# Mutating a nanobody against a YtzC family protein

The target is a YtzC family protein from Bacillaceae, possibly a single domain of it.

Target sequence: MVATRESVDNIIQQANQCIENAEEQLDISNRNGYEINSEYSNVQRELANVENEIRKLMDSASHQQRDQLHRIHLVVTNYMNDMVLDHIQLNKYE

Starting nanobody, numbered sequentially along the chain: QVQLQESGGGLVQPGGSLRLSCAASGTGARLFNAGWYRQAPGKERELVASIIGKRYTDYAESVEGRFTISRDNVKNTLYLQMNSLKPEDTAMYYCRDDSTGSWGQGTQVTVSS

The two are predicted to dock like this:
Amino acid sequence: MVATRESVDNIIQQANQCIENAEEQLDISNRNGYEINSEYSNVQRELANVENEIRKLMDSASHQQRDQLHRIHLVVTNYMNDMVLDHIQLNKYE
Amino acid sequence: QVQLQESGGGLVQPGGSLRLSCAASGTGARLFNAGWYRQAPGKERELVASIIGKRYTDYAESVEGRFTISRDNVKNTLYLQMNSLKPEDTAMYYCRDDSTGSWGQGTQVTVSS
């Protein structure tokens, strides 16, 4: 199945929102020393869902759309890793 | 409605430097997911550099190490610092907000050997 322009646009918008939410939660954690709470965990789940949808769409995307999806996929994956508490770098990411 | 205005292009000698600017205006203009693209005559438009969020950047292999993308979130302005320019960098350079699909009108960069 070929990815539609609408489906690619939608997932990019969702990914941008998840990335922004992740940046916000990481800033809050860094600033306040907060333990993981329900909002932090919600963003982790959102990132995972978006990552999965991006992977599905890349298989059917045009070359230009695939490059766009690939770039944002890498960023989503990096935030997923950064938000794992056992990674020492969570509070140093600035 | 987001509007993008590029500036900073011009004529420069090989090895020279230029800094391109892309000012975003309009309600909600943010350049969160944005990039610089270029198109030489008779060629396809190609991605030069992109930025997503606070720290994630990517570059075309042909410009890596020579070009730097950055964003000023207060001014809603995207930058491309271009060093060690080569004749093959000659192109029309376009700013794009990759979240909205909006393009600027472009700024010409000419590297004359």
């Amino acid at each position: 199945m070929v990815a539609t322009r609408e489906s690619v646009d939608n997932i990019i918008q969702q990914a941008n929102q998840c990335i922004e939410n992740a940046e916000e939660q990481l800033d809050i954690s860094n600033r306040n020393g907060y333990e993981i709470n329900s909002e932090y965990s919600n963003v982790q789940r959102e990132l995972a869902n978006v990552e999965n949808e991006i992977r599905k769409l890349m298989d059917s995307a045009s070359h230009q759309q695939r490059d766009q999806l690939h770039r944002i996929h890498l960023v989503v994956t990096n935030y997923m890793n950064d938000m794992v508490l056992d990674h020492i770098q969570l509070n140093k990411y600035e | 409605q987001v509007q993008l205005q590029e500036s900073g292009g011009g004529l420069v000698q090989p090895g020279g430097s230029l800094r391109l600017s892309c000012a975003a205006s309009g309600t909600g203009a943010r350049l969160f997911n944005a990039g610089w693209y270029r198109q030489a005559p008779g060629k396809e438009r190609e991605l030069v550099a992109s930025i997503i969020g606070k720290r994630y950047t990517d570059y075309a292999e042909s410009v890596e190490g020579r070009f730097t993308i950055s964003r000023d979130n207060v001014k809603n302005t995207l930058y491309l610092q271009m060093n060690s320019l080569k004749p093959e960098d000659t192109a029309m350079y376009y700013c794009r907000d990759d979240s909205t699909g909006s393009w600027g009108q472009g700024t010409q960069v000419t590297v004359s050997s």

Everything said here about structures and binding comes from computational prediction, not measurement.

## Y to G at position 56

Problem: What happens when the binder's CDR2 is mutated from Y to G at position 56?

Solution: The design comes out far behind the starting nanobody, our first incumbent, in the prediction. Y56 packs against target V75, N78 and Y79 and hydrogen bonds to D82. Glycine has no side chain to cover that helical surface, which probably explains why no reliable pose emerges.

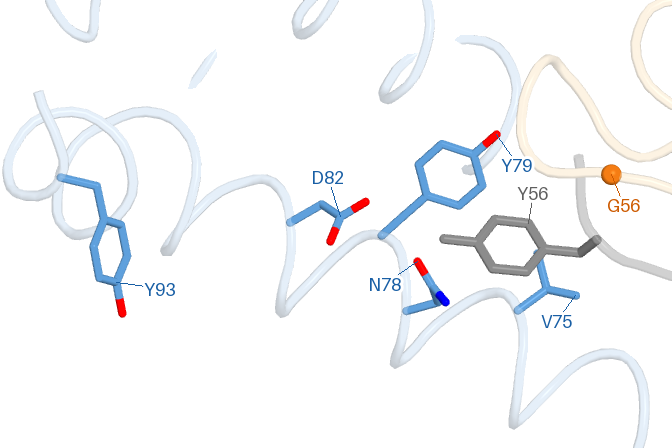
Y to G at position 56 near target V75, N78, Y79 and D82, with the old side chain gray, the new orange and target residues blue. In every panel, a dashed line is a polar contact in that particular model; only those that persist from model to model count as bonds in the text.

## F to Y at position 32

Problem: How does the binder fare with F to Y at position 32, in CDR1?

Solution: Predicted affinity is lower. F32 lies against target N16, I19, E20 and E23, whereas the tyrosine design cannot be placed with confidence. The two differ by one hydroxyl, suggesting that this site prefers a nonpolar ring.

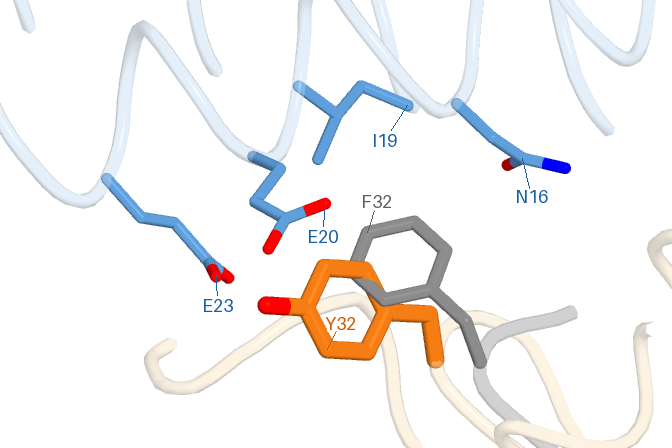
F to Y at position 32, with target N16, I19, E20 and E23.

## R to E at position 96

Problem: What does reversing a charge in CDR3, R to E at position 96, do?

Solution: The mutation is predicted to be deleterious. Binder R96 only grazes target Q68, yet the glutamate design has no dependable pose. So faint a contact does not explain the loss, though extra negative charge may be unwelcome against an acidic target.

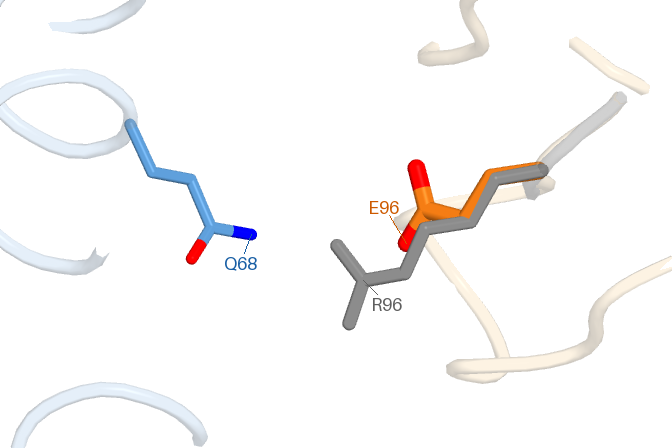
R to E at position 96, laid onto the earlier design's pose, with target Q68.

## S to G at position 99

Problem: What follows from S to G at position 99, also in CDR3?

Solution: This is a predicted gain, and the design becomes the incumbent. The serine's hydrogen bond to target N16 gives way to one from the glycine backbone to Q13, while binder N33 now packs against N16. Removing the side chain may let the loop settle more comfortably against the helix.

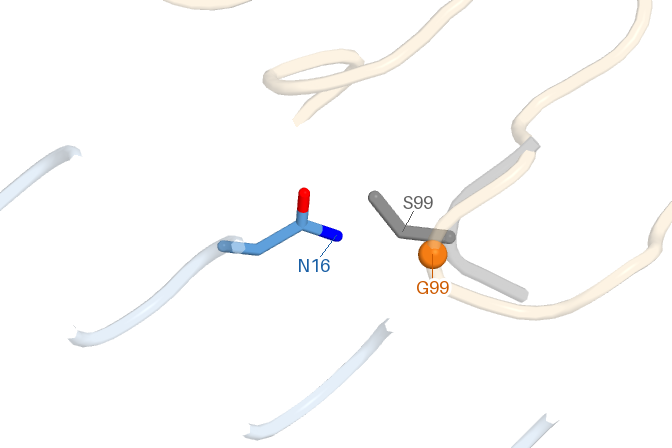
S to G at position 99, with target N16.

## D to G at position 98

Problem: Next door, what is the effect of D to G at position 98?

Solution: The prediction shows a large loss. In the incumbent, binder D98 forms a salt bridge with target R71. Glycine merely brushes target I12, and binder I52 loses its packing against I72. The acid seems to help anchor the binder by pairing with the arginine.

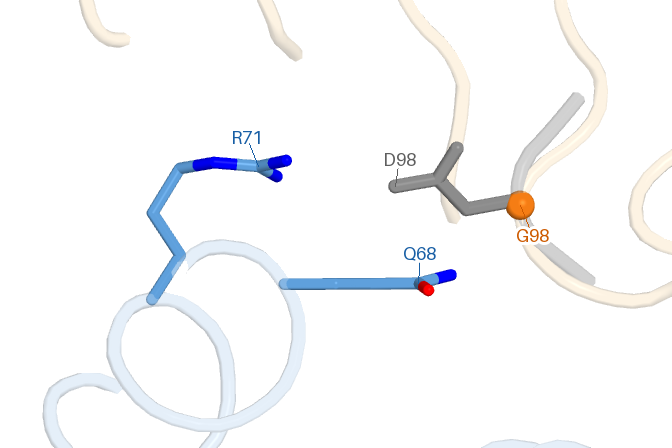
D to G at position 98, with target Q68 and R71.

## N to F at position 33, K to R at position 54, D to E at position 98

Problem: How does a design fare with a mutation in each CDR: N to F at position 33, K to R at position 54 and D to E at position 98?

Solution: It comes out ahead in the prediction, and all three mutations enter the incumbent. Where binder N33 hydrogen bonded to and packed against target N16, F33 packs against I12, Q68, R71 and I72, giving two isoleucines a hydrophobic partner. R54 keeps the lysine's contacts with target E23 and D27, adding a salt bridge to E23 and a hydrogen bond to its backbone. The longer E98 retains the R71 salt bridge and hydrogen bonds to Q68. Binder S50 and I52 also pick up contacts with R71. This comparison alone cannot divide the credit.

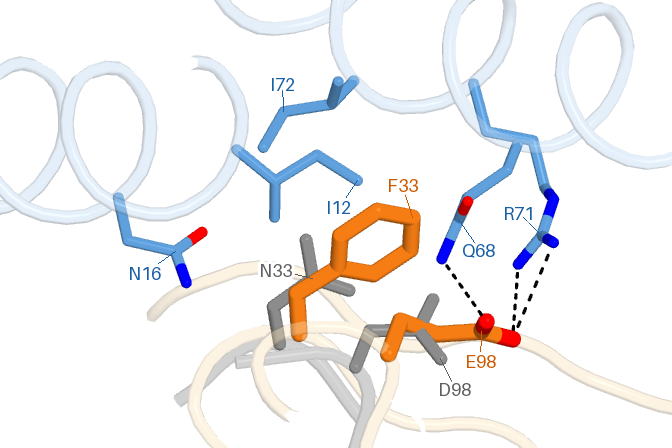
N to F at position 33 and D to E at position 98, with target I12, N16, Q68, R71 and I72.

## R to G at position 30, G to Q at position 99, G to I at position 101

Problem: What comes of combining R to G at position 30 in CDR1 with G to Q at position 99 and G to I at position 101 in CDR3?

Solution: Predicted affinity is much lower. Binder position 30 gives up its salt bridge with target E20. Q99 trades the backbone bond to Q13 for contacts with I12, N16 and Q68, and I101 skims Q68 where glycine made no lasting contact. Binder R55 gains a salt bridge with target D27, but I52 leaves R71 and I72, and E98 loses a hydrogen bond to Q68. The missing charge, a crowded CDR3 or both could be responsible.

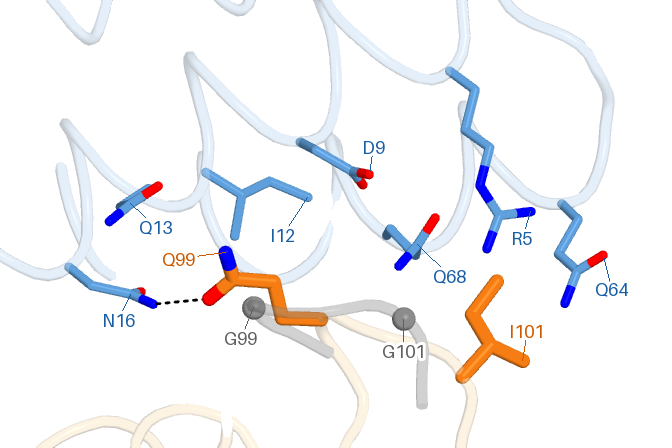
G to Q at position 99 and G to I at position 101, with nearby target residues including I12, Q13, N16 and Q68.

## R to L at position 96

Problem: What does R to L at position 96 do to the binder?

Solution: It is predicted to be beneficial, and L96 is carried forward. The arginine only grazed target Q64 and Q68, and leucine makes no persistent target contact, so contacts do not explain the gain. Since glutamate did worse than arginine, an uncharged, hydrophobic residue may better support the loop itself.

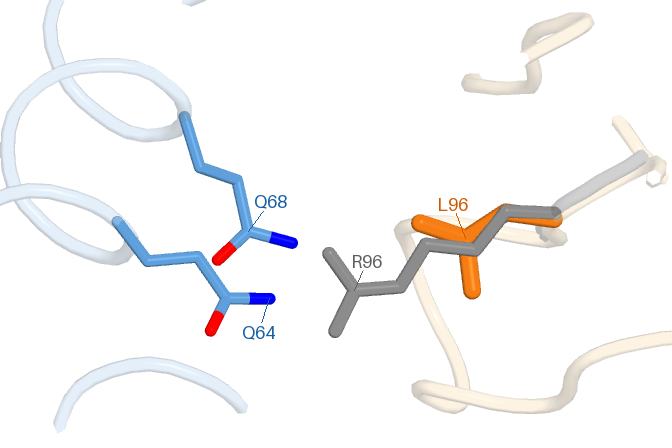
R to L at position 96, with target Q64 and Q68.

## F to N at position 33

Problem: What if the binder's starting residue returns, with F to N at position 33?

Solution: The design falls far behind in the prediction. Asparagine goes back to target N16, abandoning the ring's packing against I12, Q68, R71 and I72. Binder F32 gains contact with E23, but S50 loses its hydrogen bond to R71 and E98 its backbone bond to Q68. This isolates F33 as a major contributor, probably because it buries hydrophobic surface.

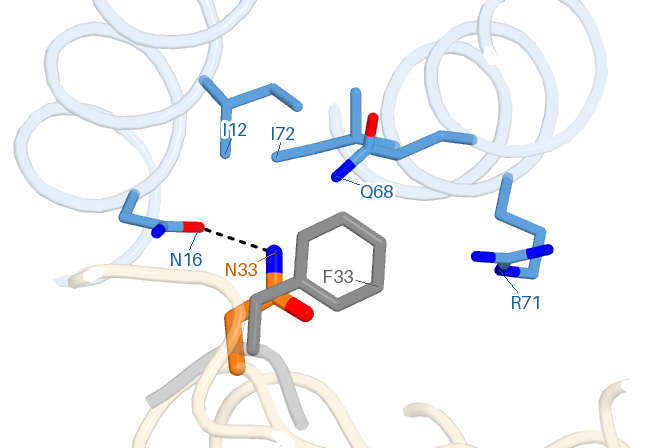
F to N at position 33, with target I12, N16, Q68, R71 and I72.

## R to K at position 54

Problem: And what about the reversal in CDR2, R to K at position 54?

Solution: The mutation is predicted to be about neutral, so the incumbent keeps R54. Lysine loses the salt bridge with target E23 and the bond to its backbone, but still packs against E23, bonds to it through its own backbone and pairs with D27. Either long, positive side chain appears to suit this acidic patch.

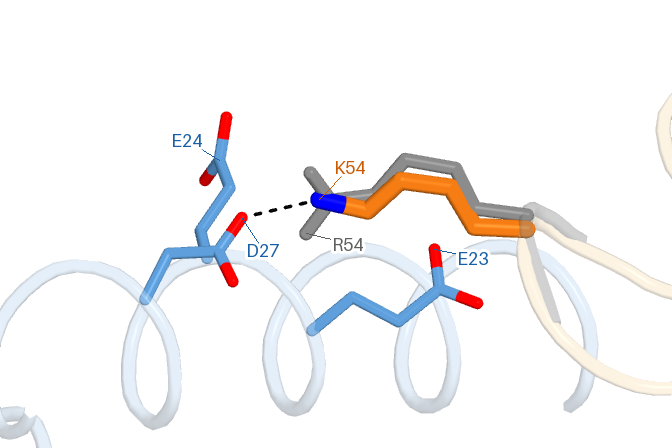
R to K at position 54, with target E23, E24 and D27.

## F to L at position 33

Problem: How does the binder respond to F to L at position 33?

Solution: A large predicted loss results. The phenylalanine rests against target I12, Q68, R71 and I72, while leucine yields no trustworthy pose. Taken with the asparagine result, this suggests that the site needs the size or flatness of a ring as well as hydrophobicity.

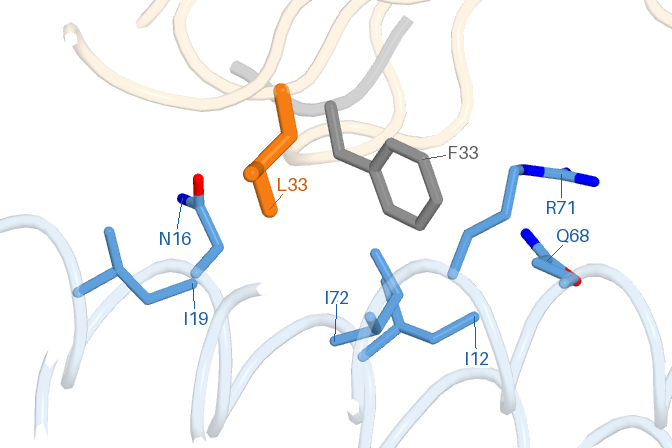
F to L at position 33, with target I12, N16, I19, Q68, R71 and I72.

## F to L at position 32

Problem: What does the same exchange do one residue earlier, F to L at position 32?

Solution: Predicted affinity drops sharply. Leucine still touches target N16 and E20 but misses I19, the ring's hydrophobic partner. Binder R55 also stops packing against target Y79, although Y56 gains a hydrogen bond to D82. Leucine is probably too small to fill the site.

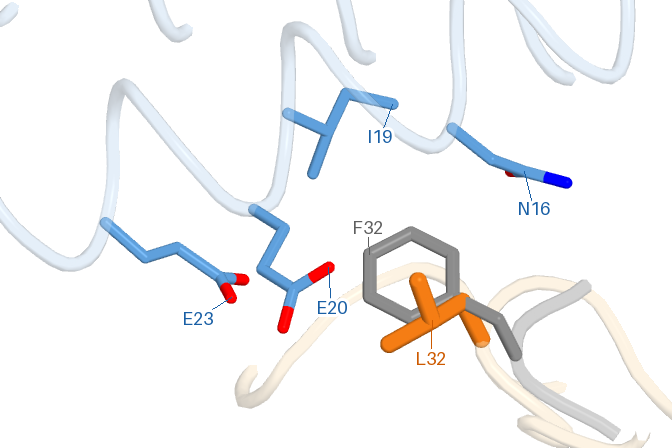
F to L at position 32, with target N16, I19, E20 and E23.

## R to Y at position 55

Problem: What is the effect of R to Y at position 55, in CDR2?

Solution: Predicted affinity is essentially unchanged, and R55 stays. The arginine packs against and hydrogen bonds to target Y79 and forms a salt bridge with D82. Tyrosine instead packs against E23 and hydrogen bonds to D27, while binder R54 loses its bond to the E23 backbone. One set of contacts seems to offset the other.

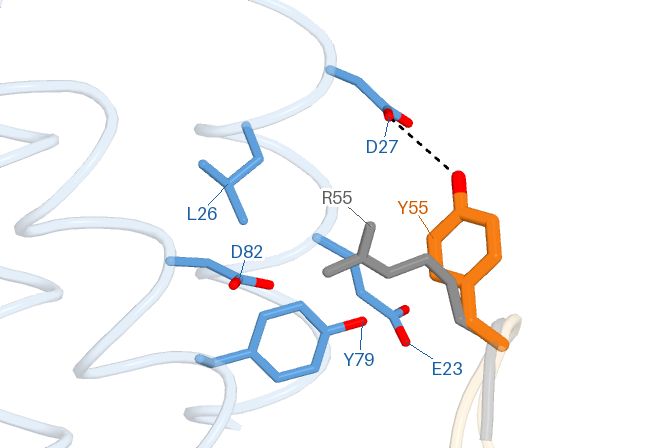
R to Y at position 55, with target E23, L26, D27, Y79 and D82.

## F to Y at position 32, in the current incumbent

Problem: How does F to Y at position 32 fare now that the surrounding binder has changed?

Solution: It is predicted to be strongly deleterious. Tyrosine keeps the packing against target N16, I19 and E20 and adds hydrogen bonds to E23 and the E20 backbone, while binder R54 loses its bond to the E23 backbone. The new bonds may not repay the cost of stripping water from the hydroxyl and disturbing a neighbor.

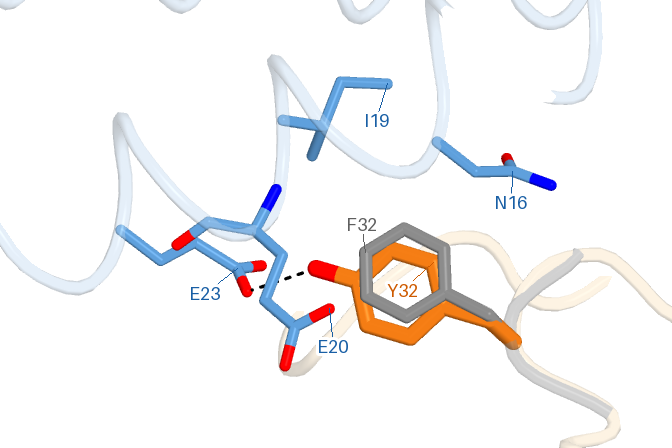
F to Y at position 32, with target N16, I19, E20 and E23.

## G to Y at position 99

Problem: What happens in CDR3 with G to Y at position 99?

Solution: This design comes out far behind in the prediction. Tyrosine gives up the backbone bond to target Q13 and packs against I12, which binder F33 no longer reaches. Binder framework residues Y37 and L47 also lose their contacts with target R71. Since glycine also outdid serine, there is probably little room for a side chain here.

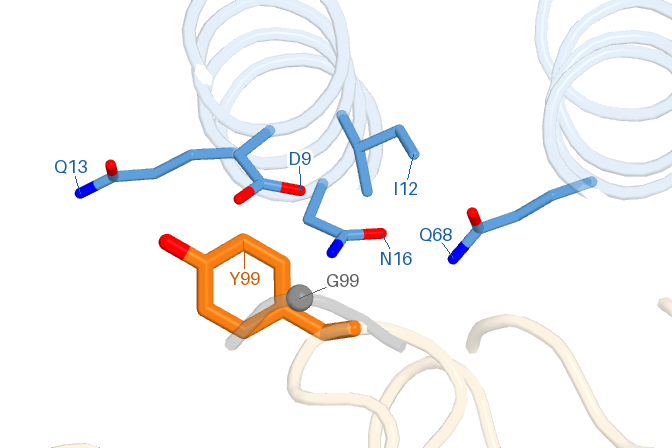
G to Y at position 99, with target D9, I12, Q13, N16 and Q68.

## F to H at position 32

Problem: What does another ring, F to H at position 32, do for the binder?

Solution: The predicted loss is large. Histidine preserves packing against target N16, I19 and E20 and adds hydrogen bonds to N16 and E23. However, binder R54 loses its bond to the E23 backbone, and R55 its packing against Y79. As with tyrosine, polar bonds appear to be a poor trade for a fully nonpolar ring.

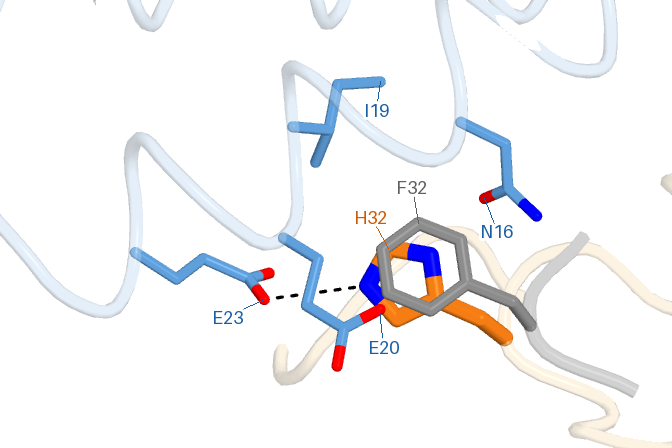
F to H at position 32, with target N16, I19, E20 and E23.

## I to M at position 52

Problem: How does I to M at position 52, in CDR2, turn out?

Solution: Predicted affinity is far lower. Binder I52 packs against target R71, I72 and V75, whereas the methionine design finds no convincing pose. Both residues are hydrophobic, so the compact, branched shape of isoleucine probably matters.

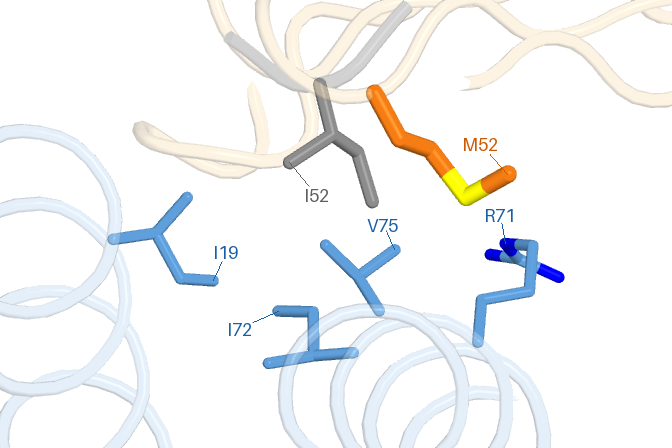
I to M at position 52, with target I19, R71, I72 and V75.

## The final design and what this target wants

The best design carries N to F at position 33, K to R at position 54, R to L at position 96, D to E at position 98 and S to G at position 99. It comes out far ahead of the start in the prediction, with a moderately confident interface.

Final sequence: QVQLQESGGGLVQPGGSLRLSCAASGTGARLFFAGWYRQAPGKERELVASIIGRRYTDYAESVEGRFTISRDNVKNTLYLQMNSLKPEDTAMYYCLDEGTGSWGQGTQVTVSS

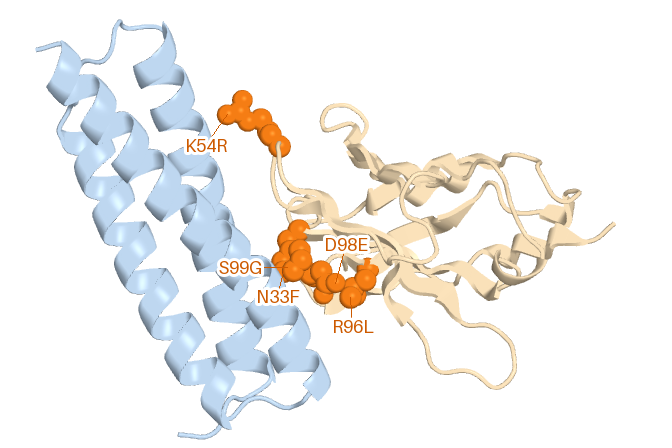
The final complex, with the target pale blue, the binder pale orange and side chains that differ from the start as orange spheres.

The predictions favor a closely fitted hydrophobic center against the target's helices: binder F32 on target I19, F33 on I12 and I72, I52 on I72 and V75, and Y56 on V75, N78 and Y79. Around it they favor complementary charges, with an acid at binder position 98 facing target R71 and arginine or lysine at 54 facing E23 and D27. Binder R30 pairs with target E20, though its value is never tested alone. Position 55 accepts arginine or tyrosine, while leucine does best at 96 and glycine at 99.

They disfavor leucine or polar residues at binder positions 32 and 33, methionine at 52, glycine at 56 or 98, glutamate at 96 and bulk at 99. In these models, extra hydrogen bonds do not make up for disturbing the nonpolar center.